Researcher: The target is a MarR family transcriptional regulator from Acidimicrobiia: MTRTAVDLPPHRGSGPIDPSPGEPPERLTVKPWWDSRLALVGVRPDDPYVERFWLAIVGPSTVVLLRRFTRGLDEHPEGFRVGLLETSLALGLGRGTGRNAPISRTLARAETFGLMRRTGEHGLQVRTHLPVLSARQVRQLPPVLRRVHADWVRIHRTDRP

The starting design is a 63-residue minibinder: MKYTFEEASDFLSEAGEKLGRSGKYYKPVEEAFRLFRRAAAQGNEEGIQEVVERLQKLYDEYQ

This is the structural model for those sequences.
């Protein structure tokens, strides 16, 4: 019996040097994203304003992710590393970490709204302060929230010189 | 040197853009900005000067 000597090279996932199956999950390096304008007039991601108003725009998983990363940066101002799977599980988003997984969609939404940005292959910058909602974003809120937002602005802006 | 509110705000913005992007200085700079906003809201001119002095020391150390 004659066997063919030709073997295809092993397929190794997404790249030529990609490791074998079982490689450790993706990790991100989280660093602060400073903007002095936002530091003067914006709010920290863990401010009640974010839960009250940004929640309607970006959804609950994005708000909780921002709060979690803000706590991490409070403890490690130089930045910290975090596992994507570990983060997903900590947020109750399940074990998926592929492109369409809830954790991945959460990160993409944060980037779409300019609250986080990717920096290099594994870097992620997180805004230290979020802007207040734009007039356009406020108009997209339900009527009750638009009124609550106007009251918030009156209280928090009228005590400035 | 005595800073007006506007001069202090300009200085914080300039220093913050350099220092706030540094992991080493991010937290002290964030605190300075917080104290500035509080002092400004209270009309506390002495507080403004103290924040500027605090941030100036960090800025000098940064360079």
């Amino acid at each position: 019996m004659t066997r063919t000597a030709v073997d295809l090279p092993p397929h190794r996932g997404s790249g030529p040097i990609d490791p074998s199956p079982g490689e450790p999950p993706e990790r991100l390096t989280v660093k602060p994203w400073w903007d002095s304008r936002l530091a003067l007039v914006g709010v920290r991601p863990d401010d009640p304003y974010v839960e009250r108003f940004w929640l309607a725009i970006v959804g609950p998983s994005t708000v909780v992710l921002l709060r979690r990363f803000t706590r991490g940066l409070d403890e490690h101002p130089e930045g910290f590393r975090v596992g994507l799977l570990e983060t997903s599980l900590a947020l109750g988003l399940g074990r998926g970490t592929g492109r369409n997984a809830p954790i991945s969609r959460t990160l993409a939404r944060a980037e779409t709204f300019g609250l986080m940005r990717r920096t290099g292959e594994h870097g992620l910058q997180v805004r230290t302060h979020l802007p207040v909602l734009s007039a356009r974003q406020v108009r997209q809120l339900p009527p009750v929230l638009r009124r609550v937002h106007a009251d918030w602005v009156r209280i928090h802006r009228t005590d400035r010189p | 040197m005595k800073y007006t509110f506007e001069e202090a705000s300009d200085f914080l913005s300039e220093a913050g853009e350099k220092l706030g992007r540094s992991g080493k200085y991010y937290k002290p700079v964030e605190e300075a900005f917080r104290l500035f906003r509080r002092a400004a809201a209270q009309g506390n001119e002495e507080g403004i000067q103290e924040v500027v002095e605090r941030l100036q020391k960090l800025y000098d150390e940064y360079q």

How does it sit?

Modeller: The binder's first helix hydrogen-bonds to target Trp34 and Ser36 through Ser13, Gly16 and Glu17. Its second helix lays Tyr26, Val29, Phe33 and Phe36 across target Trp34 and Leu40, with charged residues alongside. All structures and binding outcomes here are computed rather than measured.

Researcher: Binder Glu17 rests against target Ser36 and hydrogen-bonds to it, near target Asp35. If E17V were the only change, would binding stay the same?

Modeller: No, predicted binding falls sharply, and no reliable pose emerges. Valine's side chain cannot form hydrogen bonds, which probably costs the hold on Ser36.

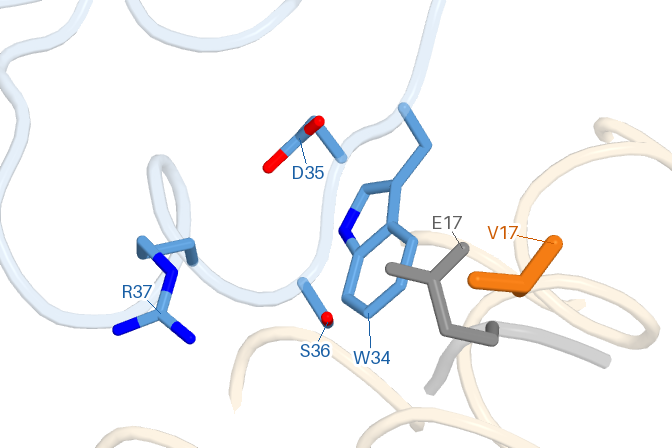
E17V near target Trp34, Asp35, Ser36 and Arg37, with the old side chain gray, the new one orange and target residues blue. These views use one predicted model apiece and draw its polar contacts as dashes; only those that persist from model to model count as bonds in the text.

Researcher: Binder Glu30, in the second helix, forms a salt bridge with target Arg44, touches His129 and lies near Asp74. Does E30R weaken the interaction?

Modeller: No, the predicted interaction tightens, making this the reference, the design that further changes build on. Arg30 pairs with Asp74 and leans on Arg44 despite their like charges. Binder Lys27 trades its Asp74 salt bridge for a bond to that residue's backbone. Relieving repulsion near Asp74 may explain the gain.

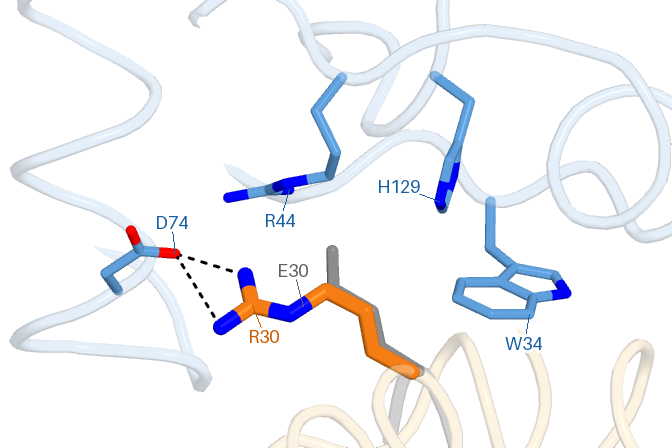
E30R among target Trp34, Arg44, Asp74 and His129.

Researcher: Binder Phe33 nestles among target Trp34, Ser36, Ala39 and Leu40. Is the F33W variant a stronger binder than the reference?

Modeller: No, it is predicted to be far weaker, with no dependable placement. The larger ring probably does not fit.

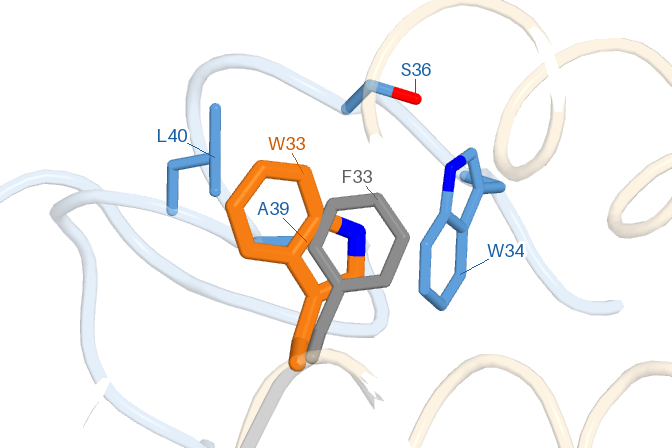
F33W overlaid on the reference pose, with target Trp34, Ser36, Ala39 and Leu40.

Researcher: Is E17D, which shortens the binder acid bonded to target Ser36, harmful or helpful?

Modeller: Helpful in the prediction, and it joins the reference. Asp17 keeps the hydrogen bonds and remains near target Asp35, though it no longer packs against Ser36. A shorter side chain may give up less freedom to make the same bonds.

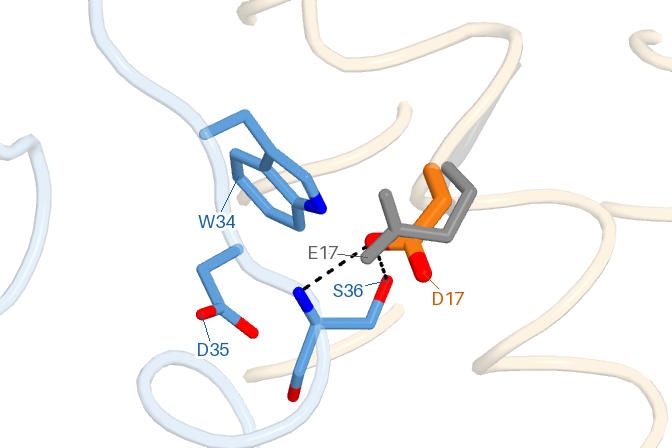
E17D beside target Trp34, Asp35 and Ser36.

Researcher: Binder Ser9, in the first helix, only grazes target Leu40. Would binding be unchanged with S9F?

Modeller: No, computed binding drops steeply. Phe9 does settle against Leu40, so the contacts do not explain the loss.

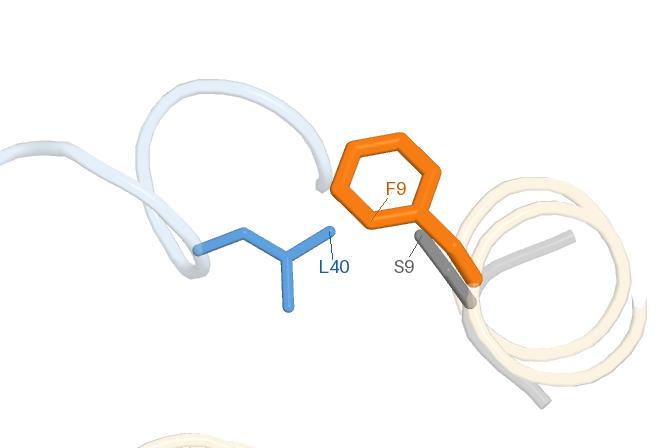
S9F beside target Leu40.

Researcher: Binder Lys27 touches target Asp74 and Pro77, Phe33 lies between target Trp34 and Leu40, and binder Arg37 hydrogen-bonds to the target backbone at Ala39, Leu40 and Gly42. Does K27E/F33Y/R37D weaken the interaction?

Modeller: Yes, severely in the prediction, leaving no trustworthy pose. Aspartate cannot replace arginine's hydrogen-bond donors, and Glu27 may repel Asp74, but this step cannot separate the causes.

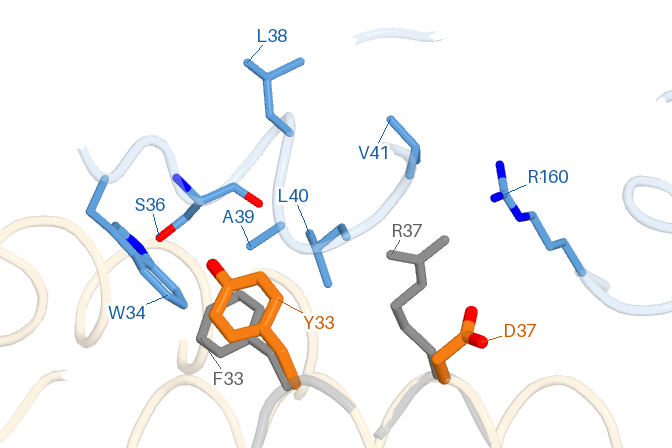
R37D and F33Y overlaid on the reference pose, near target Trp34, Ala39, Leu40 and Val41.

Researcher: K27E/F36H/R37T alters the same lysine and arginine, plus binder Phe36, which rests on target Leu40. Does this variant bind more strongly?

Modeller: No, it is modelled as much weaker, and its placement is uncertain. It plausibly loses both nonpolar cover for Leu40 and the bonds to the target backbone.

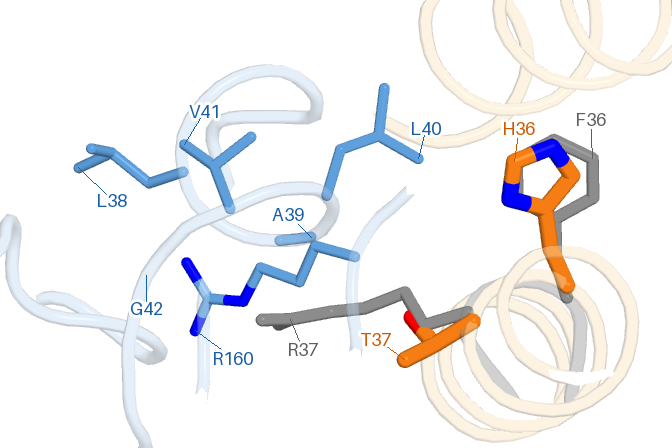
R37T and F36H overlaid on the reference pose, near target Ala39, Leu40, Val41 and Gly42.

Researcher: Binder Arg30 contacts target Trp34, Arg44 and Asp74, Phe33 also meets Trp34, and binder Ala41 touches target Asp159. Does R30K/F33A/A41L help or harm the complex?

Modeller: It is predicted to do great harm, with no convincing pose. Removing the Phe33 ring could leave a hollow, although the other changes may contribute.

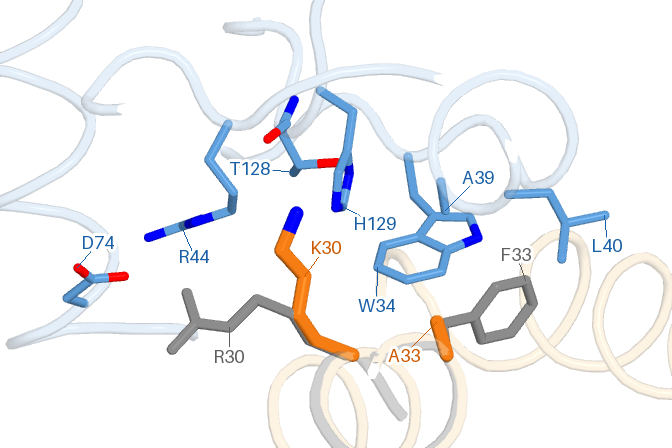
R30K and F33A overlaid on the reference pose, near target Trp34, Leu40, Arg44 and Asp74.

Researcher: Binder Leu12, in the first helix, just brushes target Ser36. With L12N alone, would binding hold steady?

Modeller: No, expected binding decreases greatly. Asn12 brushes Ser36 too, so the contacts offer no explanation. Leucine may be supporting the binder's own fold.

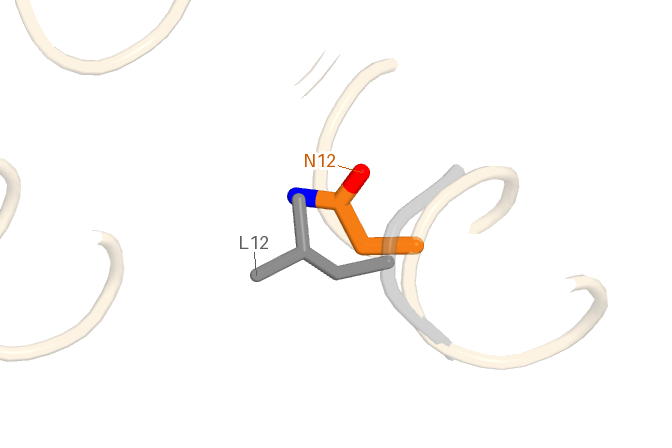
L12N, with no target residue close enough to be drawn.

Researcher: Binder Arg37 lies against target Leu40 and Val41 while bonding to the backbone there. Does R37K loosen the interaction?

Modeller: Yes, the modelled interaction is far weaker. Lys37 still touches Leu40 and bonds to Gly42, but loses Val41 and the bonds to Ala39 and Leu40. Charge alone seems insufficient: arginine's broad guanidinium group can reach several backbone carbonyls at once.

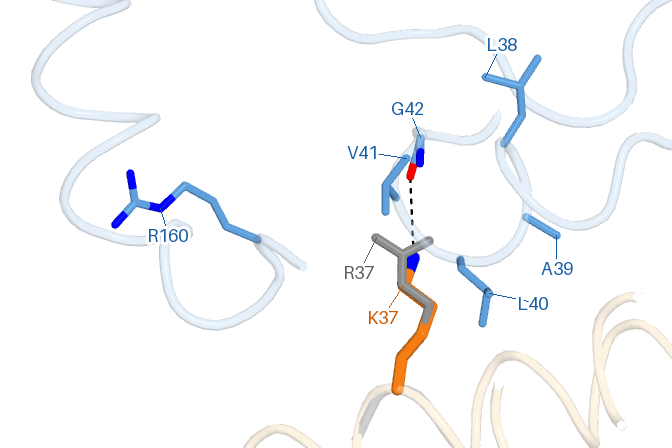
R37K beside target Ala39, Leu40, Val41 and Gly42.

Researcher: R37I puts a nonpolar side chain by that same stretch of target. Is it a stronger binder than the reference?

Modeller: No, far weaker by prediction, without a settled pose. Isoleucine might suit Leu40 and Val41, but its side chain donates no hydrogen bonds, which appear to matter here.

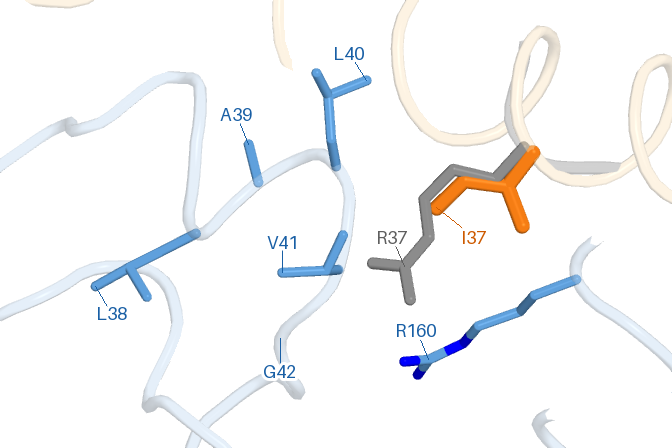
R37I overlaid on the reference pose, near target Ala39, Leu40, Val41 and Gly42.

Researcher: R30Y/R37Y/A41F places rings where the binder meets target Asp74, the backbone around Leu40, and Asp159. Harmful or helpful?

Modeller: Very harmful in the prediction, and no clear arrangement emerges. Losing Arg37 could be enough, judging from the single changes there, so this says little about the other rings.

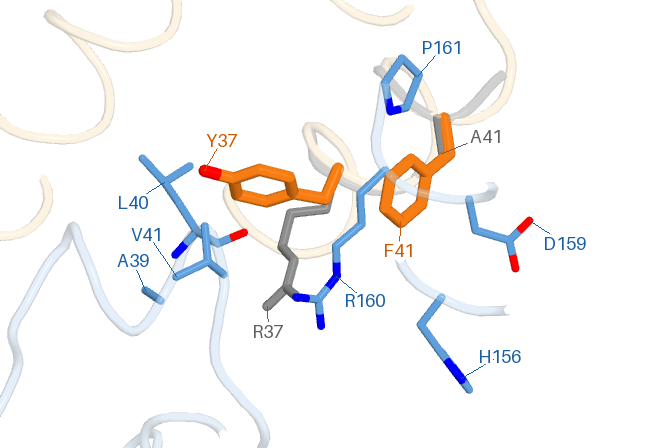
R37Y and A41F overlaid on the reference pose, near target Leu40, Val41, Asp159 and Pro161.

Researcher: Binder Tyr25, in a loop, has no steady target contact. Tyr26 touches target Trp34, Pro77 and Thr128 and bonds to Arg44, while binder Arg30 pairs with target Asp74. Would Y25N/Y26M/R30M leave binding the same?

Modeller: No, predicted binding increases, and all three changes enter the reference. Asn25 meets target Pro77, Met26 lies on Trp34, and Met30 contacts Trp34, Arg44 and His129. Flexible, neutral methionines may fit around Trp34 while avoiding the like-charge neighbour that both Glu30 and Arg30 face. No single change can take the credit.

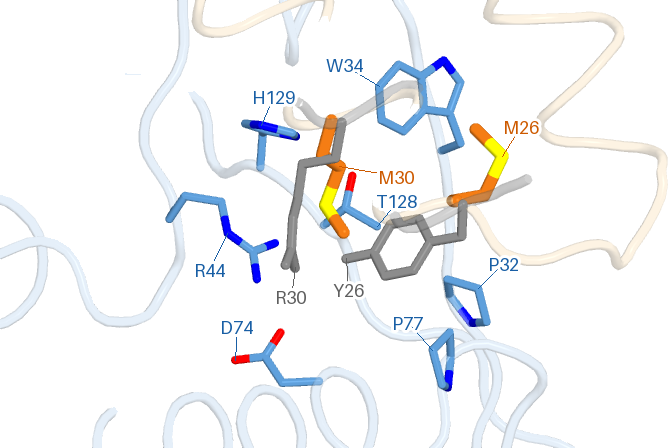
R30M and Y26M among target Trp34, Arg44, Asp74, Pro77 and His129.

Researcher: Binder Met26 now rests on target Trp34. Does M26E weaken the interaction?

Modeller: Yes, the computed loss is large, and the pose becomes unreliable. A charged carboxylate probably makes a poor partner for a ring that methionine or tyrosine can cover.

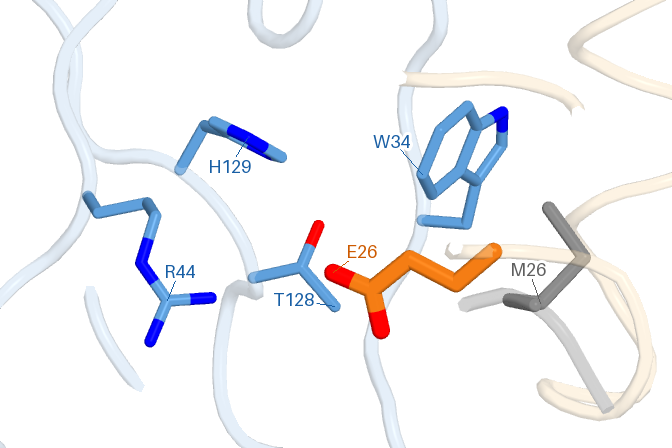
M26E near target Trp34, Arg44, Thr128 and His129.

Researcher: Binder Asp17 bonds to target Ser36, Phe33 sits against that same serine, and Ala41 now lacks a steady contact. Does D17Y/F33W/A41K bind more strongly than the reference?

Modeller: No, it is predicted to bind far more weakly and cannot be placed with confidence. F33W is damaging alone in an earlier step, and tyrosine may also disrupt the Ser36 bonds.

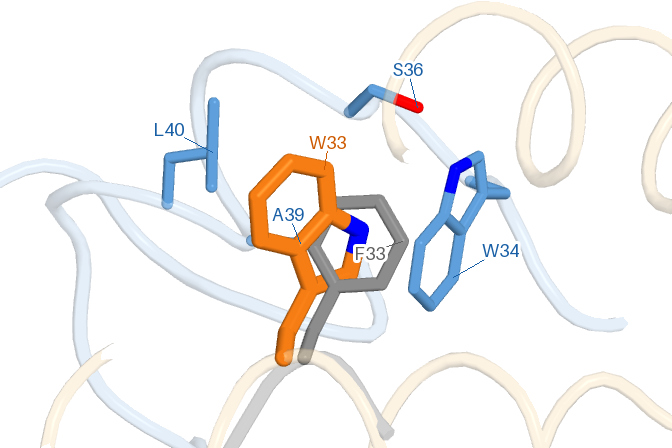
F33W from this variant overlaid on the reference pose, with target Trp34, Ser36, Ala39 and Leu40.

Researcher: Binder Asn25 and Lys27 both touch target Pro77, Lys27 bonds to the backbone of target Asp74, and binder Ala41 is free. Is N25Q/K27R/A41Q helpful or harmful?

Modeller: Strongly harmful, as modelled. Arg27 adds a bond to the backbone of target Glu75, Gln41 bonds to target Asp159, and Met26 gains target Pro32 and Pro77. However, Gln25 leaves Pro77 and Met30 leaves target His129. Those losses may matter, but the contacts do not clearly explain so large a drop.

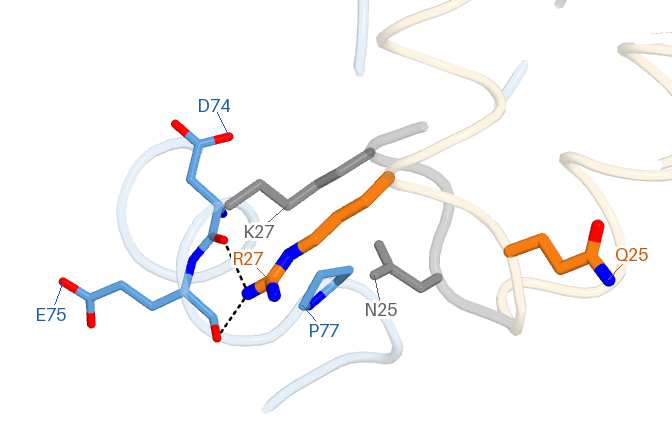
K27R and N25Q near target Asp74, Glu75 and Pro77.

Researcher: If A41K were the only change, at that free position on the binder's second helix, would binding remain the same?

Modeller: Yes, predicted binding is about the same, and the reference keeps alanine. Lys41 finds no lasting partner either, which probably explains the tolerance.

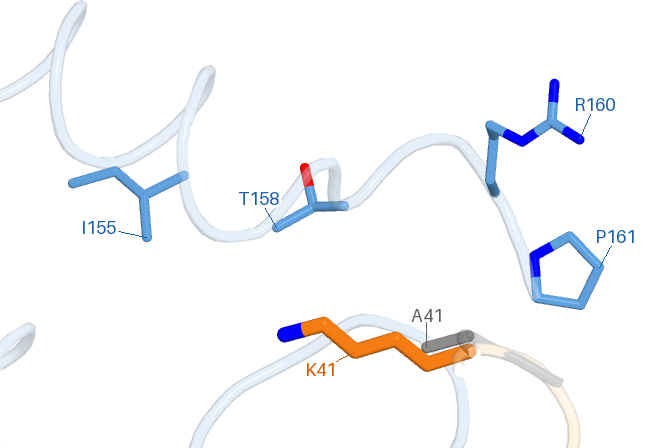
A41K near target Ile155, Thr158, Arg160 and Pro161.

Researcher: Does F33R, replacing the binder ring among target Trp34, Ser36, Ala39 and Leu40, weaken the interaction?

Modeller: Yes, drastically in the prediction, with no credible pose. Burying a charge in this largely nonpolar patch is likely to be costly.

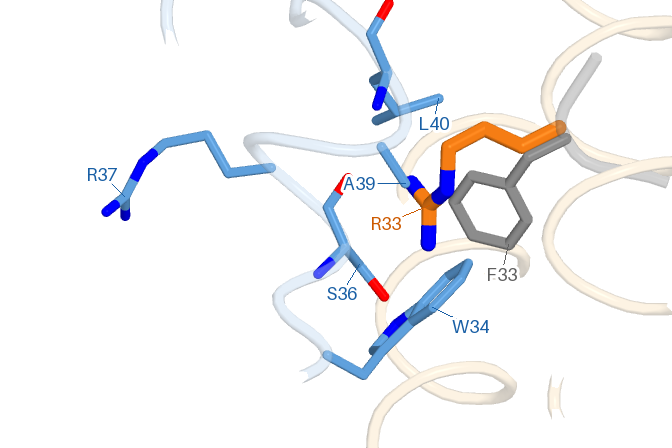
F33R overlaid on the reference pose, near target Trp34, Ser36, Ala39 and Leu40.

Researcher: Binder Phe33 keeps those same neighbours with the methionines in place. Is F33W stronger than this reference?

Modeller: No, predicted binding is again far weaker and the pose uncertain. The apparent size limit persists despite the changes nearby.

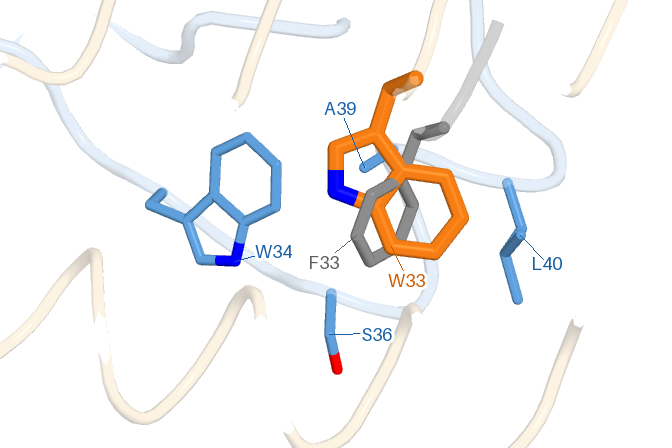
F33W among target Trp34, Ser36, Ala39 and Leu40.

Researcher: Which design is best overall?

Modeller: The one carrying E17D/Y25N/Y26M/E30M relative to the start. It is predicted to bind far better, with a confidently modelled interface: MKYTFEEASDFLSEAGDKLGRSGKNMKPVMEAFRLFRRAAAQGNEEGIQEVVERLQKLYDEYQ

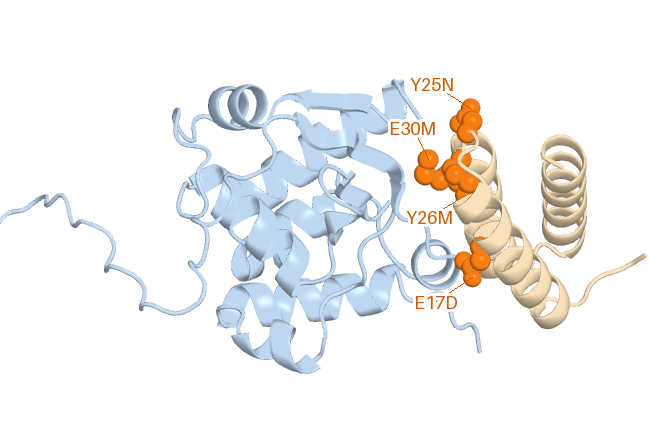
The whole final complex, with the target pale blue, the binder pale orange and side chains that differ from the start as orange spheres.

Researcher: What does this target want from a binder?

Modeller: The predictions favor nonpolar cover for target Trp34 and Leu40, flanked by hydrogen bonds. On the binder, that means phenylalanine at 33, supported by Val29 and Phe36, a short acid at 17 for target Ser36, and arginine at 37 for the target backbone from Ala39 to Gly42. Asn25, Met26 and Met30 are favored as a group, with Lys27 reaching target Asp74 and Pro77.

They disfavor tryptophan or arginine at binder position 33, an acid at 26, valine at 17, and replacing Arg37 even with lysine. Phe9 and Asn12 also fare badly despite lying at the edge of the interface, and extra contacts alone do not guarantee better predicted binding.